# Fitting an antibody to ribosomal protein bS6

How can one antibody surface satisfy both greasy side chains and charges of either sign? This site on small ribosomal subunit protein bS6 from Tremblaya princeps presents that mixture across strands, loops and a helix. Hydrophobic groups favor burial, while charged ones need water or a partner.

Target sequence: MTYYDIAYIVDPRSQDPASLESDITRHVTACGGVVHGLENWGVTVLAYPVNGATRAVRCQAGIECHSRALSSIRRTLAHSALRHLVMKRRRNITDALLLALRAGAEGNSPRRRK

Starting antibody Fv: VH: QVQLVQSGAEVKKPGSSVKVSCKASGYTSDKDFDNWVRQAPGQGLEWMGRIIPKYDYTDYNGKFKGRVTITADKSTSTAYMELSSLRSEDTAVYYCARGVNYNSYFEYWGQGTLVTVSS VL: DIVMTQTPLSLPVTPGEPASISCRSSKSVLDVFGALQLYWYLQKPGQSPQLLIYQATERYSGVPDRFSGSGSGTDFTLKISRVEAEDVGVYYCAQGNELPYTFGGGTKVEIK

This is the structural model for those sequences.
Amino acid sequence: MTYYDIAYIVDPRSQDPASLESDITRHVTACGGVVHGLENWGVTVLAYPVNGATRAVRCQAGIECHSRALSSIRRTLAHSALRHLVMKRRRNITDALLLALRAGAEGNSPRRRK
Amino acid sequence: QVQLVQSGAEVKKPGSSVKVSCKASGYTSDKDFDNWVRQAPGQGLEWMGRIIPKYDYTDYNGKFKGRVTITADKSTSTAYMELSSLRSEDTAVYYCARGVNYNSYFEYWGQGTLVTVSS
Amino acid sequence: DIVMTQTPLSLPVTPGEPASISCRSSKSVLDVFGALQLYWYLQKPGQSPQLLIYQATERYSGVPDRFSGSGSGTDFTLKISRVEAEDVGVYYCAQGNELPYTFGGGTKVEIK
């Protein structure tokens, strides 16, 4: 089982973000994986158009699954999202959404707890 | 919609600590980030840290070397920033600032709290 | 840390004339979602900062259309098409792409 952090953007005019979250959850759970978090970060303005879109909904998923299961998730995202980035993480990510804000593909950024 | 009201000005001696409060009124969300920014007299803005209330997770500017502690009390919609081991160069106006829905730009700012550190 | 360099430091203007403020970042401010995390704030005399522009080009709600942001890469510009007396104050650019969040040194706009 491997931890993945997935950042993706969705054009809400052609893809419902909630429906895509459900599809991701279905693929992860069908392969015996776990969805640790799903977040909708709201609309953002893109620096450059992507497939004609200048605005998109920011989305993020923290998942734990077999590496073989990831190909179905990648295919879903390639079909339904404007862009996506899958980052492999070394260990469990209890809050994968915070790691995306740290902009690390490396995944070993220290967490700060109070 | 959202108003941020900070505690009043304080005069402190070097070596002591200060704790500034920031109470939010109006609609708030656990997706909002509570940030702290300071401004020394005649100087620019300096980000100190933030708390992400949904995850109870803090990030600090390393410049402060662990002298800053940011907390939040969800039951009272109040955030706190405590700065310890005060020095004269910590004399500044301290602002709380809020990023809505995980945004890193600050839509709402408190009125500022002047902290004066003098012997 | 991402260093934000603003020019000029002081910008005296005549009312009704345009103004332009430059901000340069030491690193890209493009985030993983493809958005520029570059912002502009105005601090009027005696007031808290207020958001003018987010994501390099987007005017915040209630900001007059005489304010516009532009730029790409590491070079960004805030323009005021016709400066009014209420526009005086210190303008700051800021980046929100990488911790710690950092601000430019400020540009004081004043009526001459």
């Amino acid at each position: 089982m491997t931890y993945y952090d997935i950042a993706y953007i969705v054009d809400p005019r052609s893809q419902d973000p909630a429906s895509l979250e459900s599809d991701i959850t279905r693929h992860v759970t069908a392969c015996g994986g776990v969805v640790h978090g799903l977040e909708n970060w709201g609309v953002t303005v893109l620096a450059y158009p992507v497939n004609g879109a200048t605005r998109a909904v920011r989305c993020q998923a923290g998942i734990e699954c077999h590496s073989r299961a990831l190909s179905s998730i990648r295919r879903t995202l390639a079909h339904s999202a404007l862009r996506h980035l899958v980052m492999k993480r070394r260990r469990n990510i209890t809050d994968a959404l915070l790691l995306a804000l740290r902009a690390g593909a490396e995944g070993n950024s220290p967490r700060r707890r109070k | 919609q959202v108003q941020l009201v900070q505690s009043g000005a304080e005069v402190k001696k070097p070596g002591s600590s200060v704790k500034v409060s920031c109470k939010a009124s109006g609609y708030t969300s656990d997706k909002d980030f509570d940030n702290w920014v300071r401004q020394a007299p005649g100087q620019g803005l300096e980000w100190m840290g933030r708390i992400i209330p949904k995850y109870d997770y803090t990030d600090y500017n390393g410049k402060f070397k662990g002298r800053v502690t940011i907390t939040a009390d969800k039951s009272t919609s109040t955030a706190y920033m405590e700065l310890s081991s005060l020095r004269s160069e910590d004399t500044a106006v301290y602002y709380c600032a809020r990023g809505v829905n995980y945004n890193s730009y600050f839509e709402y700012w408190g009125q500022g709290t002047l902290v004066t550190v003098s012997s | 840390d991402i260093v934000m360099t603003q020019t000029p430091l002081s910008l005296p203007v005549t009312p009704g004339e345009p103004a332009s403020i430059s901000c340069r970042s030491s690193k890209s401010v493009l985030d993983v979602f493809g958005a520029l995390q570059l912002y502009w704030y105005l601090q009027k005399p005696g007031q808290s900062p207020q958001l003018l522009i987010y994501q390099a080009t987007e005017r915040y709600s209630g900001v007059p259309d005489r304010f516009s942001g532009s730029g790409s890469g590491t070079d960004f510009t805030l323009k005021i098409s016709r400066v009014e007396a209420e526009d005086v104050g210190v303008y700051y650019c800021a980046q929100g792409n990488e911790l710690p969040y950092t601000f430019g040194g400020g540009t004081k706009v004043e009526i001459k």

Every structure and binding effect here is a model's prediction, not an experimental finding. Antibody residues carry H: for the heavy chain or L: for the light chain, target residues have no prefix, and numbering is sequential along each chain. Each trial is compared with the working design, the best so far.

At the start, light-chain CDR1 lies against Ala7, Ile9, Thr44, Ala47 and Arg58, while the heavy chain reaches Glu39, Trp41, Leu98 and Arg102.

## H:Y57S and L:N97L

What do H:Y57S and L:N97L do to the interaction with the target?

Nothing notable; it is predicted to hold. In heavy CDR2, serine only grazes Leu98, where tyrosine rested. The light CDR3 leucine brushes Gly104, and L:Phe33 gains contact with Tyr8. The tyrosine ring seems dispensable, but neither mutation is kept.

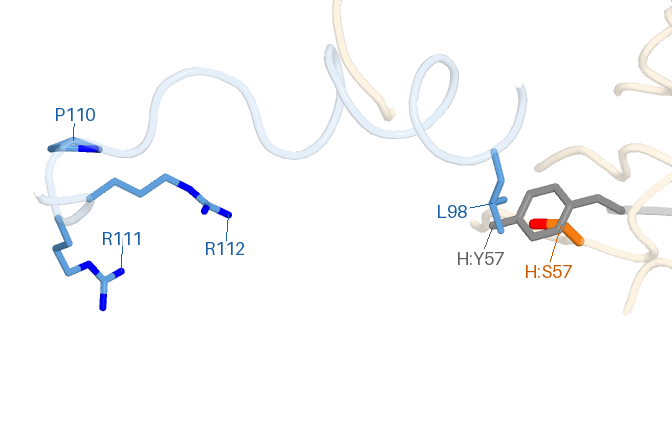
H:Y57S near Leu98 and Arg111, with the old side chain gray, the new one orange and target residues blue. In every panel, a dashed line is a polar contact in that particular model; the text counts only contacts that most of the models share.

## H:Y57S and L:Q37E

Does pairing H:Y57S with L:Q37E make the binder stickier?

Yes, stickier by prediction, and both carry forward. H:Ser57 gives up the Leu98 contact, and light CDR1 position 37 makes no lasting contact as glutamine or glutamate. The pose shifts, bringing L:Val32 against Ala103. Added negative charge might suit this arginine-rich site, but the mutated residues' contacts do not explain the gain.

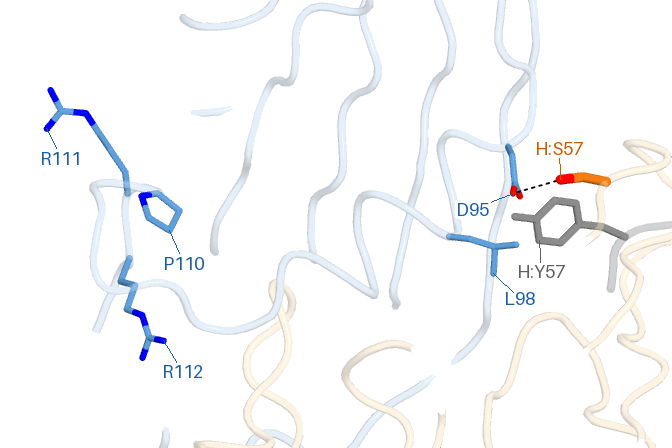
H:Y57S with Asp95, Leu98 and Arg111.

## H:S104P and L:Y101F

What is the predicted binding consequence of H:S104P with L:Y101F?

None. Each removes a CDR3 hydroxyl, and neither position holds the target before or after, which may explain the tolerance. L:Val32 slips off Ala103, and the working design stays.

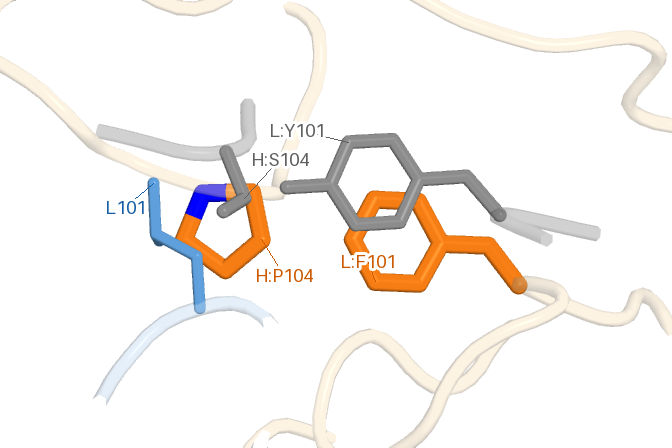
H:S104P and L:Y101F with target Leu101.

## H:K54N and H:Y102T

How do H:K54N and H:Y102T affect the interaction?

They loosen it in the model and are dropped. H:Lys54 in CDR2 forms a salt bridge with Glu39, and H:Tyr102 in CDR3 hydrogen-bonds to the same carboxylate. The shorter replacements lose both links, although threonine still meets Trp41. The pose moves, and H:Asn103 releases Arg58. Depriving Glu39 of these partners is a plausible cost.

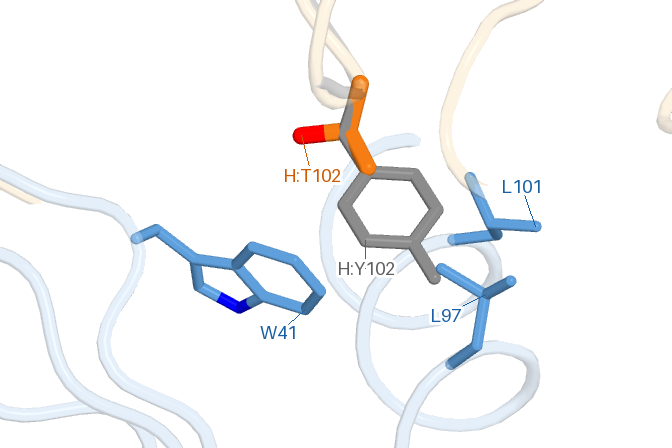
H:Y102T with target Trp41, Leu97 and Leu101, the old binder laid onto the new pose.

## L:V32F and L:A35I

Is the binder stickier with L:V32F and L:A35I?

No, it is predicted to be less sticky, so both are discarded. L:Phe32 trades Ala103 for Leu85, and L:Ile35 adds Arg58 to its Thr44 contact. In the shifted pose, however, L:Phe33 loses Trp41 and Arg58 while gaining side-chain contact with Arg83. Extra bulk in this CDR1 loop may unseat the ring between them.

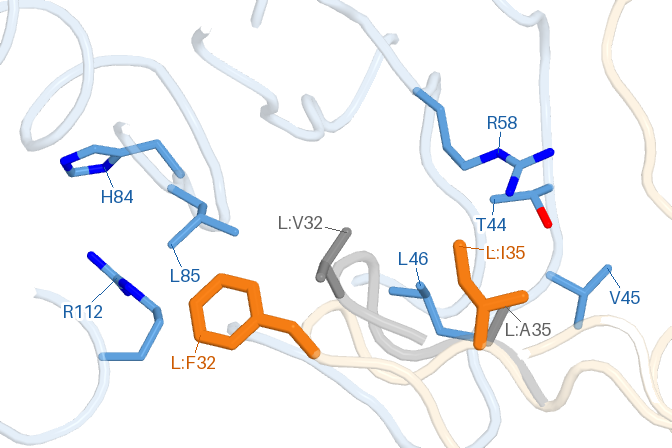
L:V32F and L:A35I with Thr44, Arg58 and Leu85, the old binder laid onto the new pose.

## H:Y55R and L:F33Q

What verdict describes the modelled effect of H:Y55R and L:F33Q on binding?

Collapse. The pair fares far worse, yields no reliable pose and is abandoned. H:Tyr55 in CDR2 had hydrogen-bonded to Glu39, while L:Phe33 had nestled among Ala7, Tyr8, Ile9, Trp41 and Arg58. Polar glutamine probably suits that largely hydrophobic patch poorly, though the arginine may share the blame.

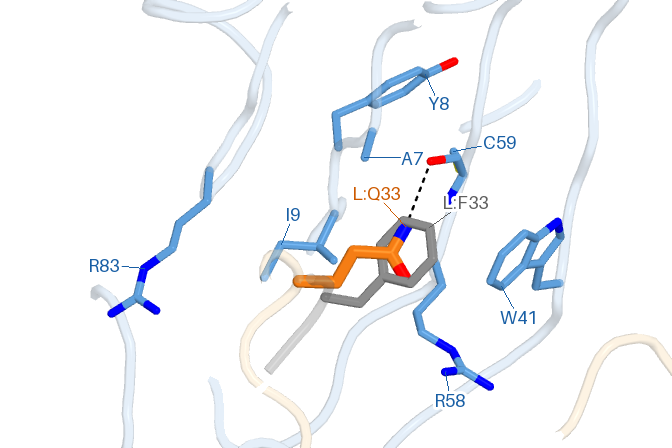
L:F33Q with Ala7, Ile9, Trp41 and Arg58.

## L:L30Q and L:D31L

What happens to the interaction with L:L30Q and L:D31L?

It is predicted to loosen greatly, with no dependable pose, and neither is kept. L:Leu30 had only skimmed Ala47 and Arg112, and L:Asp31 had no persistent partner, so direct contacts explain little. Reversing the greasy and polar pattern may disturb the shape of CDR1.

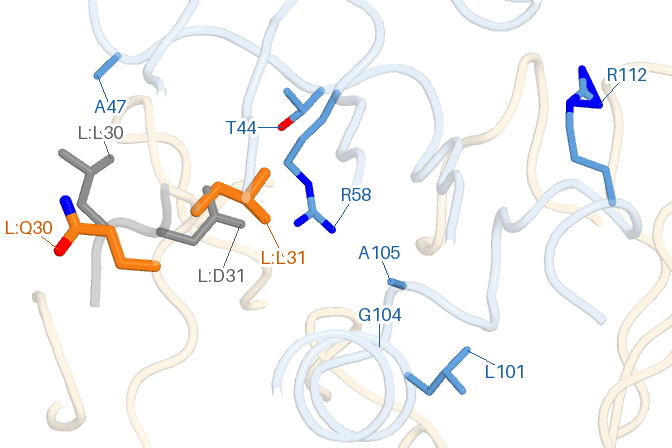
L:L30Q and L:D31L with Ala47, Arg58 and Arg112.

## H:F33V and L:Y101F

Do H:F33V and L:Y101F add stickiness?

No, the computed stickiness is about equal, and the working design stands. Neither heavy CDR1 position 33 nor light position 101 engages the target in either form. As the pose shifts, H:Lys31 hydrogen-bonds to the Asn40 backbone and H:Asn101 leans on Trp41, without evident benefit.

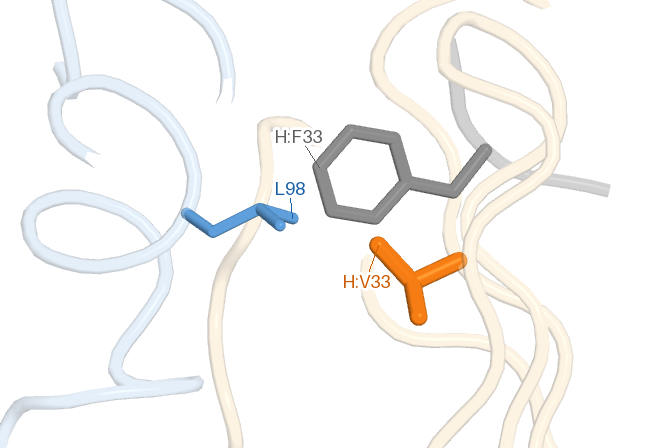
H:F33V with Leu98.

## H:Y55A and L:G34M

What do H:Y55A and L:G34M mean for predicted binding?

Improvement, and both join the working design. L:Met34 preserves glycine's backbone hydrogen bond with Ala47 and adds a flexible, nonpolar side chain against Ile9, Tyr48 and Arg83. H:Ala55 surrenders the Glu39 hydrogen bond and settles on Leu98 in a shifted pose. Filling space beside L:Phe33 is an attractive explanation, but the two mutations are not separated.

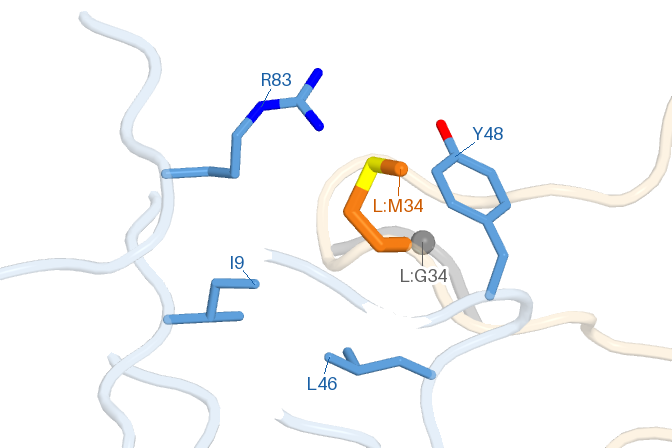
L:G34M with Ile9, Tyr48 and Arg83.

## L:F33W and L:E98P

What do L:F33W and L:E98P do to the interaction?

They loosen it, as modelled, and are set aside. Tryptophan retains most of phenylalanine's neighbors and hydrogen-bonds to the Cys59 backbone, but loses Leu101. Position 98 in CDR3 remains peripheral, near Glu106. The contacts offer no clear cause; the larger ring may fit less well, or proline may strain its loop.

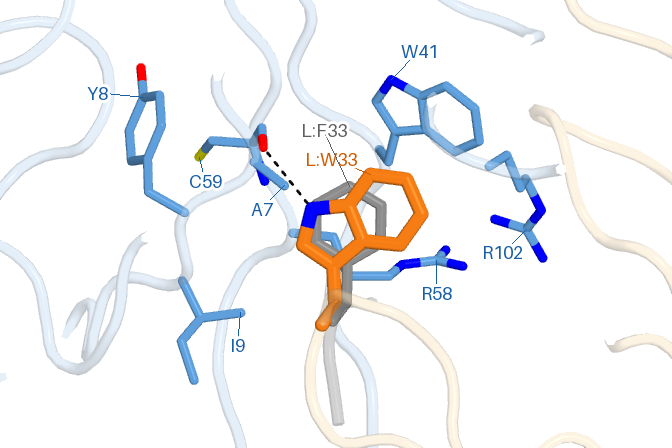
L:F33W with Ile9, Trp41, Arg58 and Cys59.

## H:R50I and L:N97L

Is the antibody stickier with H:R50I and L:N97L?

Yes, it is predicted to be stickier, and both are adopted. H:Arg50 in CDR2 had pressed against Arg102, positive beside positive, and isoleucine removes that likely repulsion. L:Leu97 exchanges a backbone hydrogen bond with Gly104 for packing against Arg102 and Ala103. The pose adjusts, placing H:Phe33 and H:Ile52 on Leu99.

L:N97L brought no gain earlier, which hints at charge relief, although its background differed then. In the new working design, L:Asp31 and L:Glu37 both form salt bridges with Arg102.

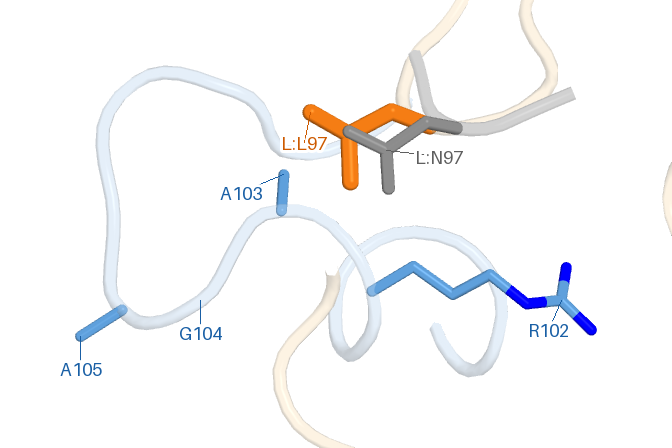
L:N97L with Arg102, Ala103 and Gly104.

## H:S104N and L:G96L

Which word sums up the expected binding effect of H:S104N and L:G96L?

Decline, so the working design is unchanged. H:Ser104 now hydrogen-bonds to Arg102, and asparagine loses that bond. Leucine at light CDR3 position 96 makes no more contact than glycine. The L:Asp31 salt bridge and the H:Phe33 contact with Leu99 also disappear, suggesting that larger residues upset the arrangement around Arg102.

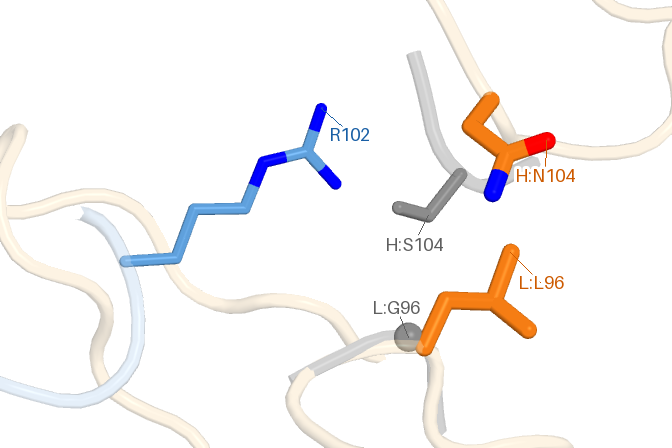
H:S104N and L:G96L with Arg102, the old binder laid onto the new pose.

## L:L36P and L:G96A

How does the interaction respond to L:L36P and L:G96A?

It loosens sharply in the prediction, leaving no trustworthy pose, and both are rejected. L:Leu36 had rested on Ala47, while L:Gly96 had just brushed Arg102. Proline restricts the backbone and removes its amide hydrogen, which could distort CDR1. Position 96 may also need glycine, though neither replacement there is tested alone.

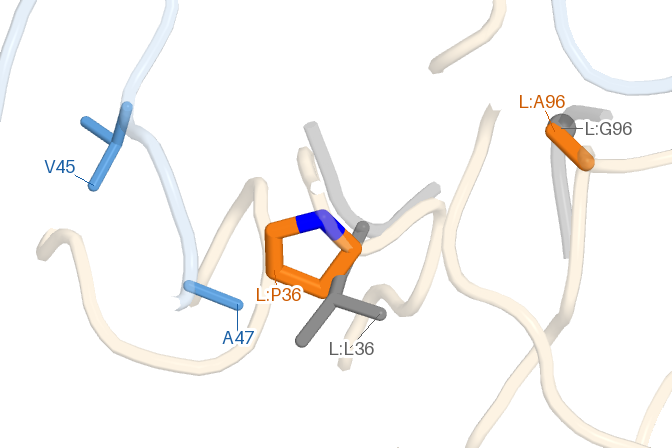
L:L36P and L:G96A with Val45 and Ala47.

## H:N101V and L:L97R

Do H:N101V and L:L97R make the binder stickier?

No, about equally sticky by prediction, and neither is retained. Valine in heavy CDR3 loses asparagine's hydrogen bond to the Trp41 backbone, and L:Arg97 merely skirts Arg102 and Ala103. The pose shifts, breaking the salt bridge from H:Lys54 to Glu39, while H:Tyr102 gains a backbone hydrogen bond to Arg58. The contacts do not explain why these losses cost so little.

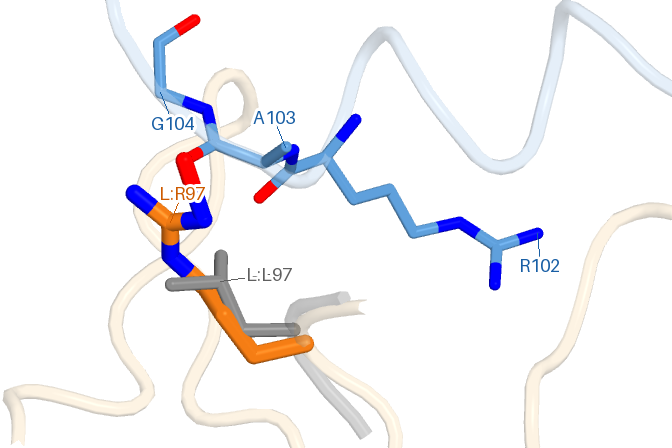
L:L97R with Arg102, Ala103 and Gly104.

## L:V32W and L:E37Y

How does predicted binding fare with L:V32W and L:E37Y?

Slump. The decline is large, and both are dropped. L:Val32 had fitted against Leu85, Leu101 and Arg102, with a backbone hydrogen bond to the last. Tryptophan keeps Leu85 but turns to Ala7 and Arg83. Uncharged L:Tyr37 swaps the Arg102 salt bridge for a hydrogen bond to Arg58, and the heavy chain slides off Leu99. Losing the hold on Arg102 probably matters.

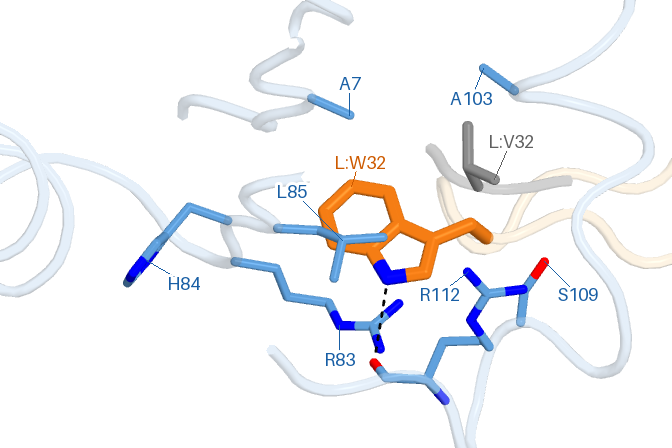
L:V32W with Ala7, Arg83 and Leu85.

## H:A55Y and L:F33T

What do H:A55Y and L:F33T do to the interaction with the target?

They are predicted to loosen it greatly and are not kept. The restored tyrosine regains its Glu39 hydrogen bond, but small, polar L:Thr33 loses Ala7 and Trp41, keeping Ile9 and Arg58. The pose moves and the Leu99 packing goes. New salt bridges to Arg58 and Arg102 apparently cannot compensate. Earlier working designs tolerate H:Tyr55, so the missing phenylalanine is the likelier cause.

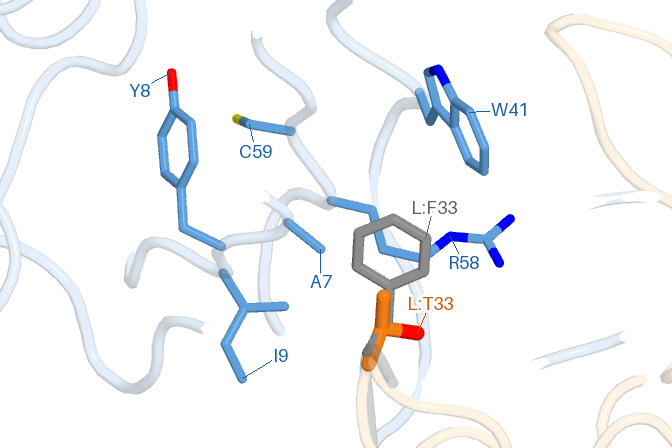
L:F33T with Ala7, Ile9, Trp41 and Arg58.

## H:N101I and L:E98N

Is the binder any stickier with H:N101I and L:E98N?

No, its modelled stickiness is about the same, and the working design remains. H:Ile101 exchanges the Trp41 hydrogen bond for packing on Asp95 and a backbone hydrogen bond to Arg102. Light position 98 still only grazes Ala103, and L:Asp31 loses its salt bridge. Gains and losses may roughly cancel.

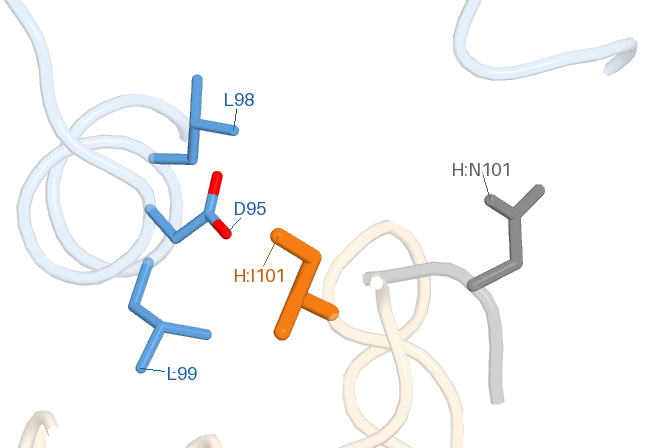
H:N101I with Asp95, Leu98 and Leu99, the old binder laid onto the new pose.

## The overall best design

The best design carries H:R50I, H:Y55A, H:Y57S, L:G34M, L:Q37E and L:N97L. It is predicted to bind far better than the start, with a confidently modelled interface.

Final sequence: VH: QVQLVQSGAEVKKPGSSVKVSCKASGYTSDKDFDNWVRQAPGQGLEWMGIIIPKADSTDYNGKFKGRVTITADKSTSTAYMELSSLRSEDTAVYYCARGVNYNSYFEYWGQGTLVTVSS VL: DIVMTQTPLSLPVTPGEPASISCRSSKSVLDVFMALELYWYLQKPGQSPQLLIYQATERYSGVPDRFSGSGSGTDFTLKISRVEAEDVGVYYCAQGLELPYTFGGGTKVEIK

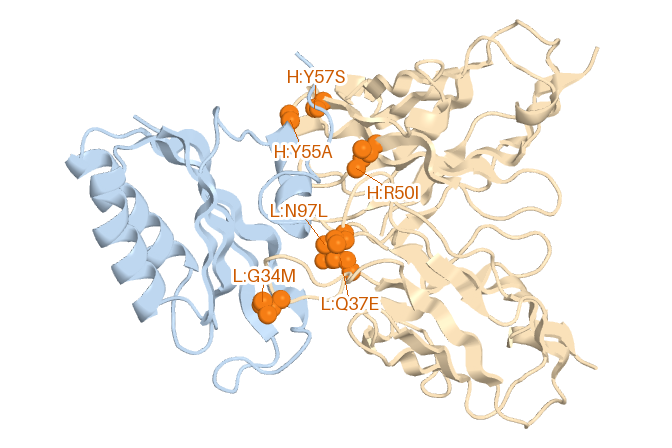
The whole final complex, with the target pale blue, the binder pale orange and side chains that differ from the start as orange spheres.

## What does this target want from a binder?

The predictions favor a light CDR1 that fits the target's strands closely. L:Phe33 covers Ala7, Ile9, Trp41 and Arg58, and flexible, hydrophobic L:Met34 reaches Ile9 and Tyr48. Compact L:Val32 and L:Ala35 flank them, with L:Leu36 on Ala47.

On the helix, the favored design surrounds Arg102 with the carboxylates of L:Asp31 and L:Glu37, the small hydroxyl of H:Ser104 and nonpolar L:Leu97, while H:Phe33 and H:Ile52 cover Leu99. At Glu39, it supplies a positive charge from H:Lys54 and an aromatic hydrogen-bond donor from H:Tyr102. Heavy positions 55 and 57 can be small, and heavy position 101 tolerates nonpolar replacements.

The predictions disfavor polar residues at light position 33, aromatic bulk at 32, proline at 36, replacing L:Gly96 and reversing the polarity of L:Leu30 and L:Asp31. They also lean against a positive charge pressed onto Arg102 from heavy position 50. Because the mutations come in pairs, each single-position preference remains an inference.